# Fitting an antibody to an ASCH domain-containing protein

How does an antibody hold a surface where nonpolar side chains sit among charges and exposed backbone? Burying carbon is generally favorable, but every polar group stripped of water needs a new partner. Our target, an ASCH domain-containing protein from the Parcubacteria group, poses this problem around the end of a helix and its neighboring loops and strands.

Target sequence: MKTLKFAHQFVPLIVSGEKTSTWRLFDDKNLKEGDELLLVDKETDENFAKAEIVSMKEKKLAEIEGADYEGHEMYKNKEKMYEALRGYYGKEAGPDTTVKIIKFRLFSK

Starting antibody Fv: VH: EVQLVESGGGLIQPGGSLRLSCAASGLLVSEKGLSWVRQAPGKGLEWVSVILLDDRIYYADSVKGRFTISRDNSKNTLYLQMNSLRAEDTAVYYCARFAKGKSSWGQGTLVTVSS VL: DIQMTQSPSSLSASVGDRVTITCQASQDISNSLNWYQQKPGKAPKLLIYDADSLQTGVPSRFSGSGSGTDFTFTISSLQPEDIATYYCQQIYSIEVTFGQGTRLEIK

A model of the two together, with the target as the first chain:
Amino acid sequence: MKTLKFAHQFVPLIVSGEKTSTWRLFDDKNLKEGDELLLVDKETDENFAKAEIVSMKEKKLAEIEGADYEGHEMYKNKEKMYEALRGYYGKEAGPDTTVKIIKFRLFSK
Amino acid sequence: EVQLVESGGGLIQPGGSLRLSCAASGLLVSEKGLSWVRQAPGKGLEWVSVILLDDRIYYADSVKGRFTISRDNSKNTLYLQMNSLRAEDTAVYYCARFAKGKSSWGQGTLVTVSS
Amino acid sequence: DIQMTQSPSSLSASVGDRVTITCQASQDISNSLNWYQQKPGKAPKLLIYDADSLQTGVPSRFSGSGSGTDFTFTISSLQPEDIATYYCQQIYSIEVTFGQGTRLEIK
């Protein structure tokens, strides 16, 4: 079971079904469709849910379009997207960076 | 388009019980966390309860032990069972969905708890 | 729980005035803050999400700013139809909370 960490502000959105997608740059976990996930609050290190990857695709950040935002937080424009992602990943993030667009489903009780 | 329609409000005496319903369309209650929020006459908004998509439930301290949130996936309906009602429970009750940029509210149903 | 302290509780302004409402969180909530407009007898209407993002269909005279604990909502040029009560809301925690509200009137 692979572990994914999320900023605390996303925890309520994930457990309420409002956030069903995560974008990952520089994937060091080799995330693939069908992987089982343990979801961890980055701030508290607490496990808050379990999930399954239901789809994954790769695009360059410059190629992100409307449909890629399904279940994911919106950015005002590409410049704001790059700014936000550089905050997470450093100055390397830019238009030519590959992103994994991962959709996941929480396990039902 | 998401629509949330509350019903079941009315006049009840203190100590009584009432069940509120929230019929949903444009979303599935099995796939989204849904909340109850109330507003006493002339007062602000107060969160009451939420049921999450994995069935975890949270309540405001003011209603714990008296109110029970639930849902019926086959009817696509959220419920709030209110027991041991008090005068301070008098409010318009909304069912609501909270998301970044996707806030949905019903029209509200009035509950009046009065002798 | 996260307490939201909203100021002022009421204010009165003229058409065309700049109006500012503030909201302070009891802890860092990042940008997980919404602003709502509520008119009498109606459910709240979302105006601003993520502290500074304008909801689709909301006039550009409405804006928000801030992050962490201190947030500001601004109407750049007050219009007659802006008479309402305004609320901030944090969605940083599962147990969401609202500010006490600001009742806005036109002189």

All structures and binding effects here are computed, not measured. Antibody residues carry H: for the heavy chain or L: for the light chain, and target residues have no prefix. Numbering is sequential along each chain rather than following an antibody scheme.

In the starting model, H:Lys32, H:Gly33 and H:Leu53 hydrogen-bond to the target backbone at Gly17, Ser16 and Val15, respectively. H:Arg97 forms a salt bridge with Glu18, and the light chain meets the helix around Gln9. This design is our first running best.

## Variant 1: H:R56E + H:A99I + L:Y92W

Before these swaps, H:Arg56 in CDR-H2 hydrogen-bonds to the Phe48 backbone, and H:Ala99 in CDR-H3 rests against Glu18. L:Tyr92 in CDR-L3 lies against His8 and Gln9 and hydrogen-bonds to Glu43.

Our model suggests that the combination severely hinders recognition of the target. No reliable placement of the antibody emerges. Glutamate cannot replace arginine as a hydrogen-bond donor, and tryptophan lacks tyrosine's hydroxyl, but we cannot blame any one swap.

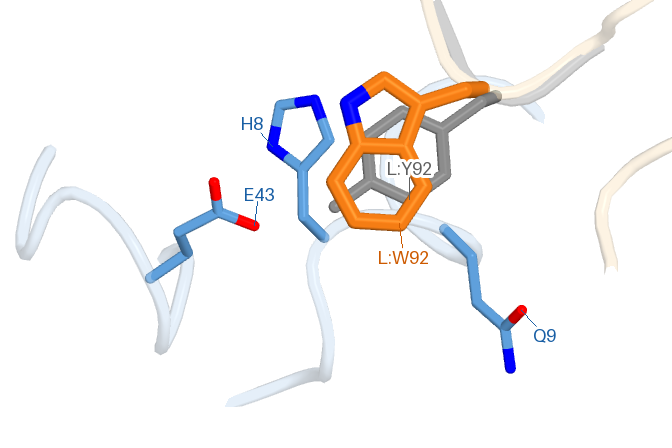
L:Y92W overlaid on the earlier pose, with the old side chain in gray, the new one in orange, and target His8, Gln9 and Glu43 in blue. In every panel, a dashed line is a polar contact in that particular model; the text follows the consensus of the predictions, so the two can differ.

## Variant 2: H:R56Y + L:S32I + L:I94R

H:Arg56, the partner of Phe48, now changes along with two light-chain residues. L:Ser32 in CDR-L1 hydrogen-bonds to Gln9, while L:Ile94 in CDR-L3 touches Pro12 and Val15.

Introduced into the binder, these swaps give a predicted affinity that is badly compromised. The binding geometry is uncertain. A charge beside nonpolar Pro12 and Val15 could be costly, as could losing the original hydrogen bonds.

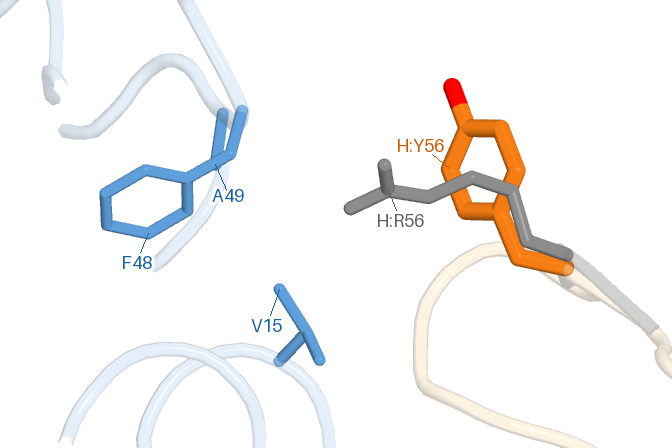
H:R56Y overlaid on the earlier pose beside target Val15, Phe48 and Ala49.

## Variant 3: H:L52A

H:Leu52 in CDR-H2 leans on Val15. Alanine cuts this side chain back to a methyl group.

The predicted outcome is a large loss of affinity, so the starting design remains the running best. The model finds no convincing complex. In this sequence, the leucine contact may help to seat the loop.

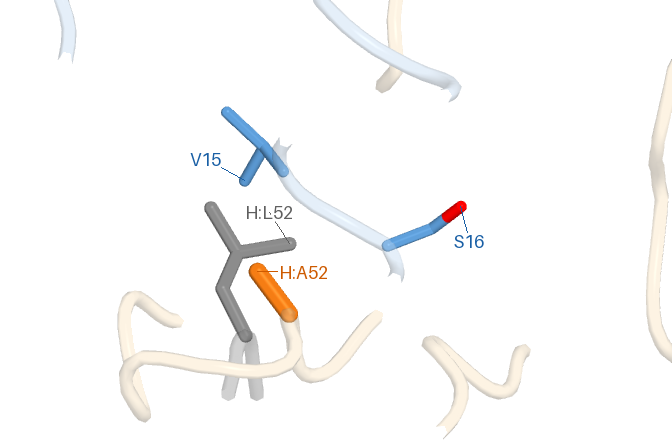
H:L52A beside target Val15 and Ser16.

## Variant 4: H:D54L + H:K102G + L:S32A

H:Asp54 in CDR-H2 only grazes Phe107 and Lys109. H:Lys102 in CDR-H3 has no lasting contact with the target, and L:Ser32 hydrogen-bonds to Gln9.

Together, the swaps stabilize the modelled complex, and all three enter the running best. H:Leu54 settles against Leu106 and Phe107, while neither H:Gly102 nor L:Ala32 engages the target consistently. Elsewhere, H:Lys100 gains contact with Glu73, and H:Arg97 loses its close packing against Glu18. The new hydrophobic contact plausibly outweighs the lost bond to Gln9, although this variant does not separate the contributions.

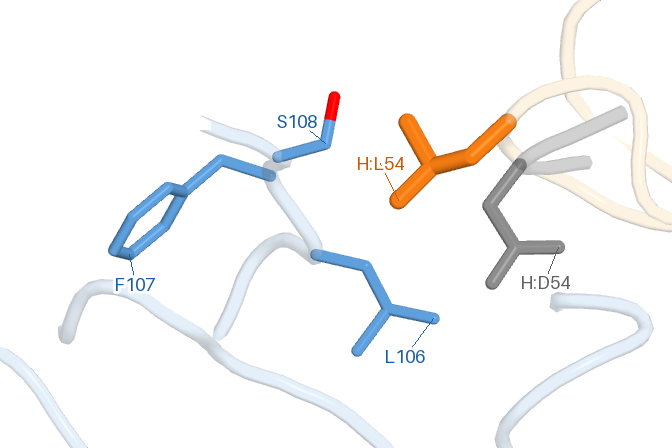
H:D54L beside target Leu106, Phe107 and Ser108.

## Variant 5: H:L52F

In the new running best, H:Leu52 touches both Val15 and Ser16. Phenylalanine keeps the position nonpolar but adds a rigid ring.

This swap seems to hurt predicted binding greatly and is dropped. There is no dependable structure to inspect, but the ring may crowd the helix end, where neighboring antibody residues form backbone hydrogen bonds.

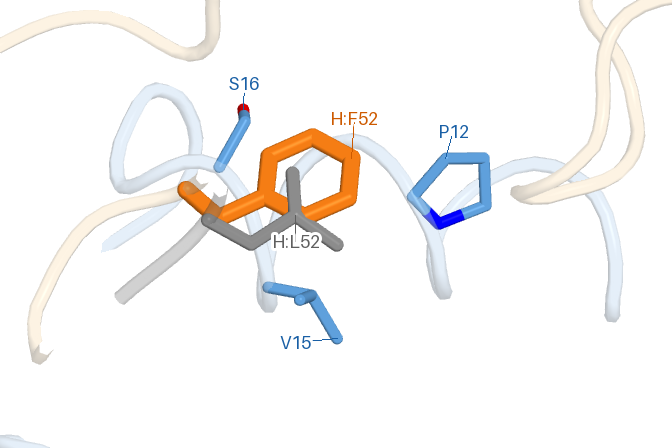
H:L52F beside target Pro12, Val15 and Ser16.

## Variant 6: H:G33R

H:Gly33 in CDR-H1 shares a backbone-to-backbone hydrogen bond with Ser16. The swap adds a long, charged side chain.

After H:G33R, the computed affinity is far lower, and the antibody has no well-defined position on the target. Glycine permits close approach and unusual backbone angles, and arginine may interfere with either.

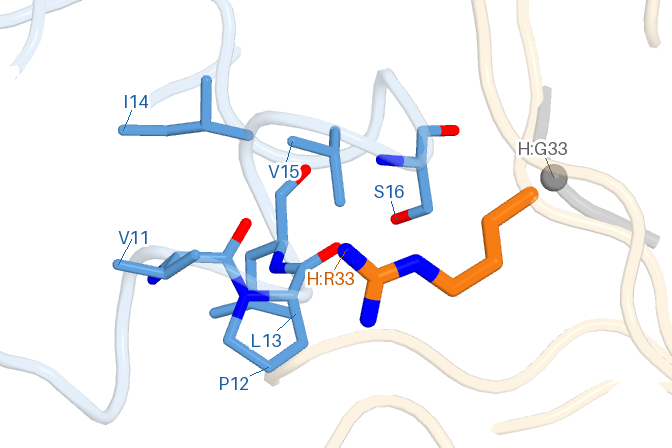
H:G33R overlaid on the earlier pose beside target Val11 through Ser16.

## Variant 7: H:R56W

Here H:Arg56, which bonds to the Phe48 backbone, is replaced on its own.

Our model suggests that tryptophan strongly hinders recognition, leaving no trustworthy bound arrangement. Tryptophan can donate a hydrogen bond, but its rigid ring probably cannot put the donor where flexible arginine does. Losing the arginine may therefore have contributed to the results of variants 1 and 2.

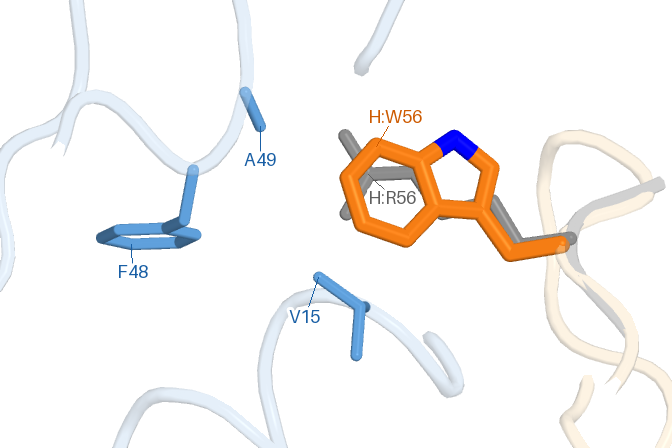
H:R56W overlaid on the earlier pose beside target Val15, Phe48 and Ala49.

## Variant 8: H:L53T + H:L54Y + H:A99Y

Besides its backbone bond to Val15, H:Leu53 in CDR-H2 nestles against Val15, Ser16, Gly17 and Leu106. H:Leu54 touches Leu106 and Phe107, and H:Ala99 touches Glu18.

Introduced together, the swaps reduce predicted affinity, and none is kept. H:Thr53 retains the backbone bond and adds another hydrogen bond to the Val15 backbone, but no longer reaches Gly17 or Leu106. H:Tyr54 keeps leucine's contacts and bonds to the Leu106 backbone, while H:Tyr99 still meets Glu18.

Extra hydrogen bonds need not help, because they replace bonds to water. Here they may fail to repay the lost packing, though either tyrosine could carry its own cost.

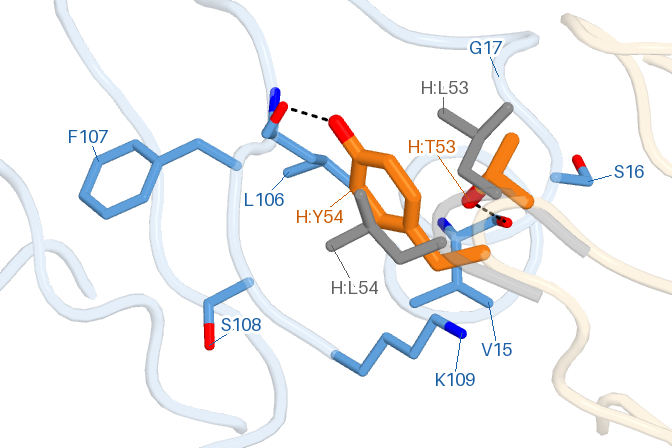
H:L53T + H:L54Y beside target Val15 through Gly17 and Leu106 through Lys109.

## Variant 9: H:L52A

H:Leu52, in contact with Val15 and Ser16, is again shortened to alanine, now with the swaps of variant 4 present.

The predicted outcome is a gain of affinity, and H:Ala52 joins the running best. It still touches Val15 but gives up packing against Ser16, and H:Leu54 loses contact with Leu106. These contacts do not explain the gain.

Compare variant 3, where the same swap has the opposite effect. Perhaps, with H:Leu54 supporting the loop, a smaller side chain lets it settle more comfortably. A swap's effect depends on the sequence around it.

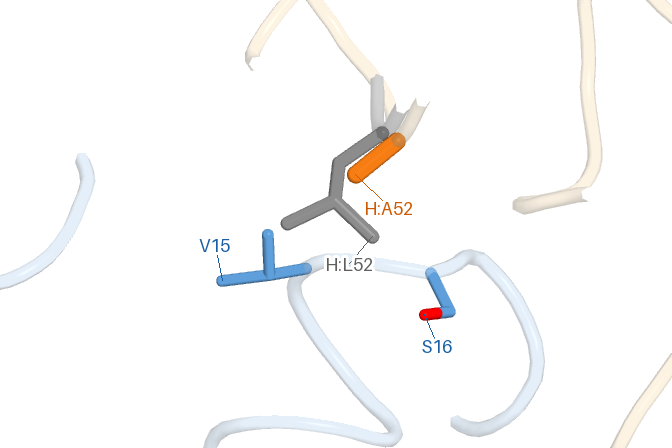
H:L52A next to target Val15 and Ser16.

## Variant 10: H:R56G

H:Arg56 still bonds to the Phe48 backbone. Glycine removes its side chain entirely.

The swap greatly destabilizes the modelled complex, whose geometry becomes uncertain. Since both tiny glycine and bulky tryptophan fare poorly, crowding alone is an unlikely explanation. Loss of arginine's interaction with the target fits every replacement seen here.

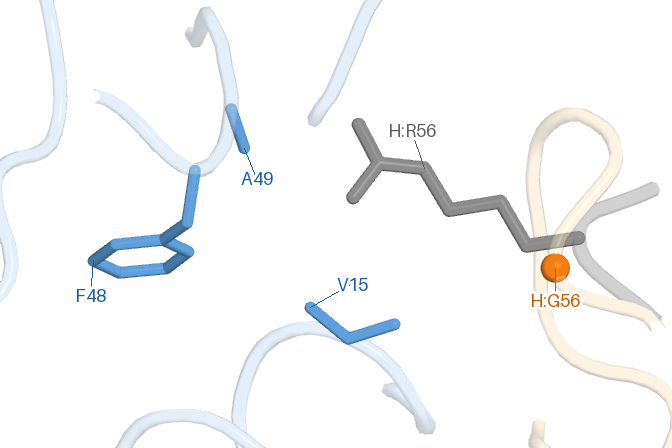
H:R56G overlaid on the earlier pose beside target Val15, Phe48 and Ala49.

## Variant 11: H:L54S

H:Leu54 now lies against Phe107 and Ser108. Serine is smaller and polar.

The swap appears to hurt predicted binding sharply, and no credible complex results. Serine probably covers too little of this patch. That supports, without proving, a role for H:D54L in the gain of variant 4.

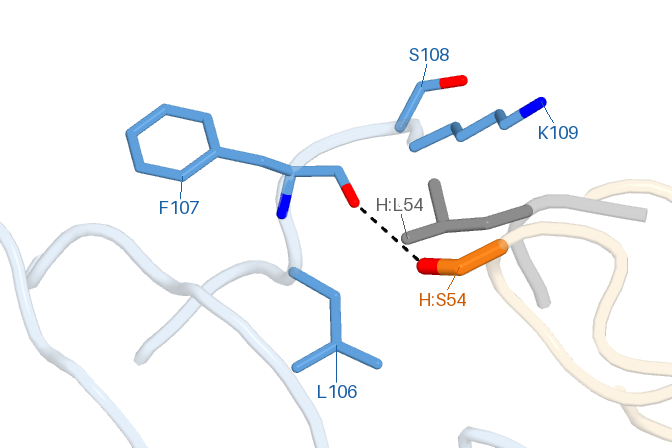
H:L54S beside target Leu106, Phe107, Ser108 and Lys109.

## Variant 12: H:A52M

The methyl group of H:Ala52 touches Val15. Methionine is longer, flexible and also nonpolar.

After the swap, the expected affinity is lower, so alanine stays. H:Met52 reaches both Val15 and Ser16, as leucine does before variant 9. In this background, extra bulk may strain the fit at the helix end even as it adds contact.

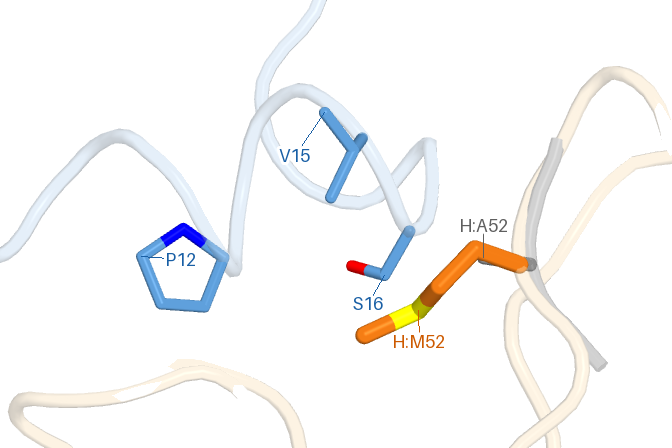
H:A52M beside target Pro12, Val15 and Ser16.

## Variant 13: H:K100L

H:Lys100 in CDR-H3 rests against Leu13 and Glu73. Leucine replaces its charged chain with a shorter, branched one.

Our model suggests that H:K100L enhances recognition, and the variant becomes the running best. H:Leu100 leaves Leu13 and fits among Glu18, Lys19, Gly71, His72 and Glu73. Why might leucine suit such polar neighbors? Charged side chains have hydrocarbon stems, and the lysine shows no salt bridge to lose. Leucine may cover these surfaces without the cost of dehydrating a charge of its own.

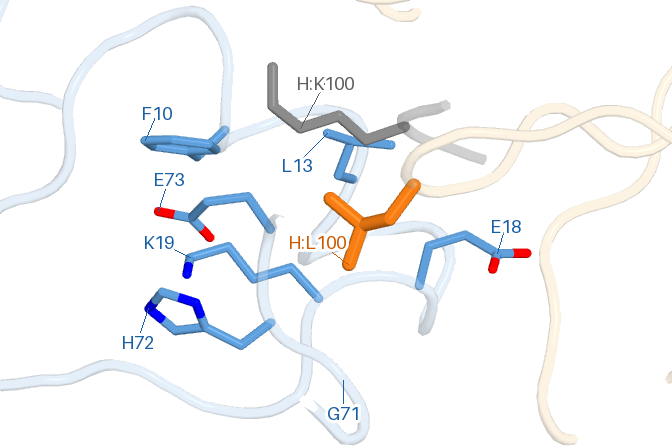
H:K100L among target Phe10, Leu13, Glu18, Lys19, Gly71, His72 and Glu73.

## Variant 14: H:A52Y

In the running best, H:Ala52 only brushes Val15 and Ser16. Tyrosine brings a large ring with a hydroxyl group.

Introduced here, it compromises the predicted affinity and is not retained. H:Tyr52 presses against Val15 and Ser16, and L:Asn31 gains a hydrogen bond to Gln9. As with methionine, the cost of accommodating bulk may exceed the value of the added contacts.

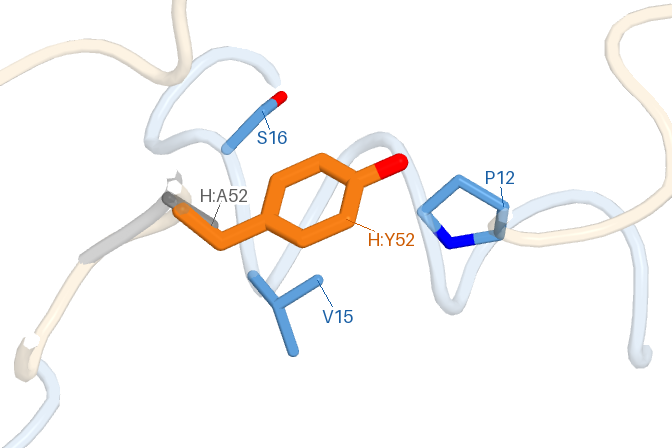
H:A52Y beside target Pro12, Val15 and Ser16.

## Variant 15: H:L54W

H:Leu54 currently covers Leu106, Phe107 and Ser108. Tryptophan offers a broader, flatter surface.

The predicted outcome is essentially no change in affinity, and leucine stays. H:Trp54 keeps contact with Phe107 and Ser108 but not Leu106, while H:Arg56 gains contact with Val15 and Lys109. These changes may roughly cancel.

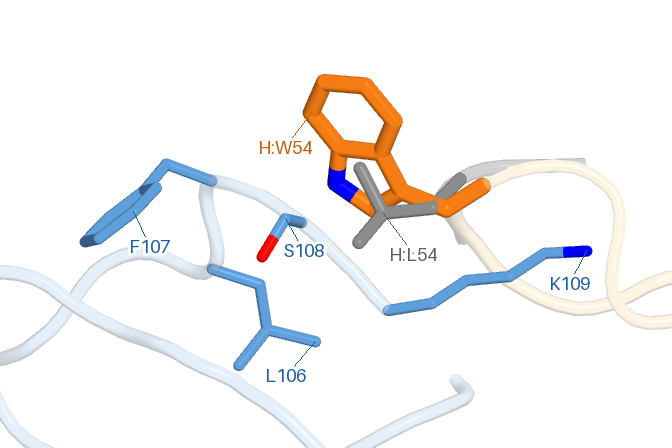
H:L54W beside target Leu106, Phe107, Ser108 and Lys109.

## The final design: H:L52A + H:D54L + H:K100L + H:K102G + L:S32A

The best design overall is variant 13, which carries forward the swaps of variants 4 and 9. It is predicted to bind far better than the start, and its interface is modelled with confidence.

Final sequence: VH: EVQLVESGGGLIQPGGSLRLSCAASGLLVSEKGLSWVRQAPGKGLEWVSVIALLDRIYYADSVKGRFTISRDNSKNTLYLQMNSLRAEDTAVYYCARFALGGSSWGQGTLVTVSS VL: DIQMTQSPSSLSASVGDRVTITCQASQDISNALNWYQQKPGKAPKLLIYDADSLQTGVPSRFSGSGSGTDFTFTISSLQPEDIATYYCQQIYSIEVTFGQGTRLEIK

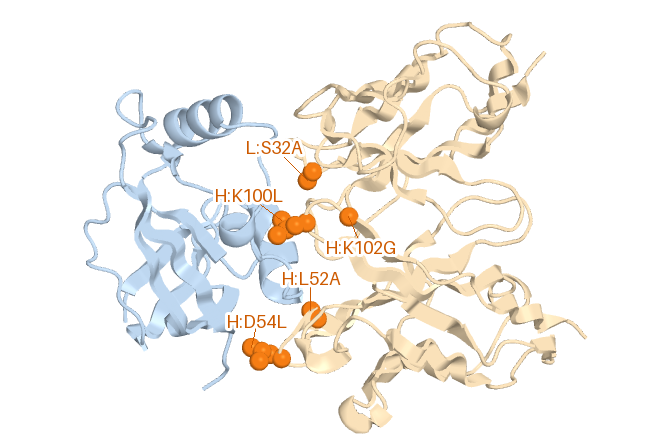
The final complex, with the target in pale blue, the antibody in pale orange, and side chains that differ from the start as orange spheres.

## What this target wants from a binder

The predictions favor a binder that pairs with the target's exposed backbone and packs nonpolar side chains nearby. They favor keeping H:Gly33 close to Ser16 and the long donor H:Arg56 directed at Phe48. H:Leu53 spans the helix end and Leu106, although its contribution is never isolated.

Heavy position 54 prefers a substantial hydrophobic side chain against Phe107, with leucine and tryptophan about equal. Heavy position 100 prefers leucine to lysine between the Glu18 and His72 loops. Heavy position 52 does best as alanine, but only with the swaps of variant 4 in place.

H:Lys32 at Gly17, H:Arg97 and H:Ala99 at Glu18, L:Ser30 and L:Tyr92 around Gln9, and L:Ile94 at Pro12 complete the interface, though none is tested alone.

The predictions argue against replacing H:Arg56, putting arginine at heavy position 33, shrinking H:Leu54 to serine, or adding bulk back at heavy position 52. On this surface, added contacts and hydrogen bonds do not by themselves ensure better predicted binding.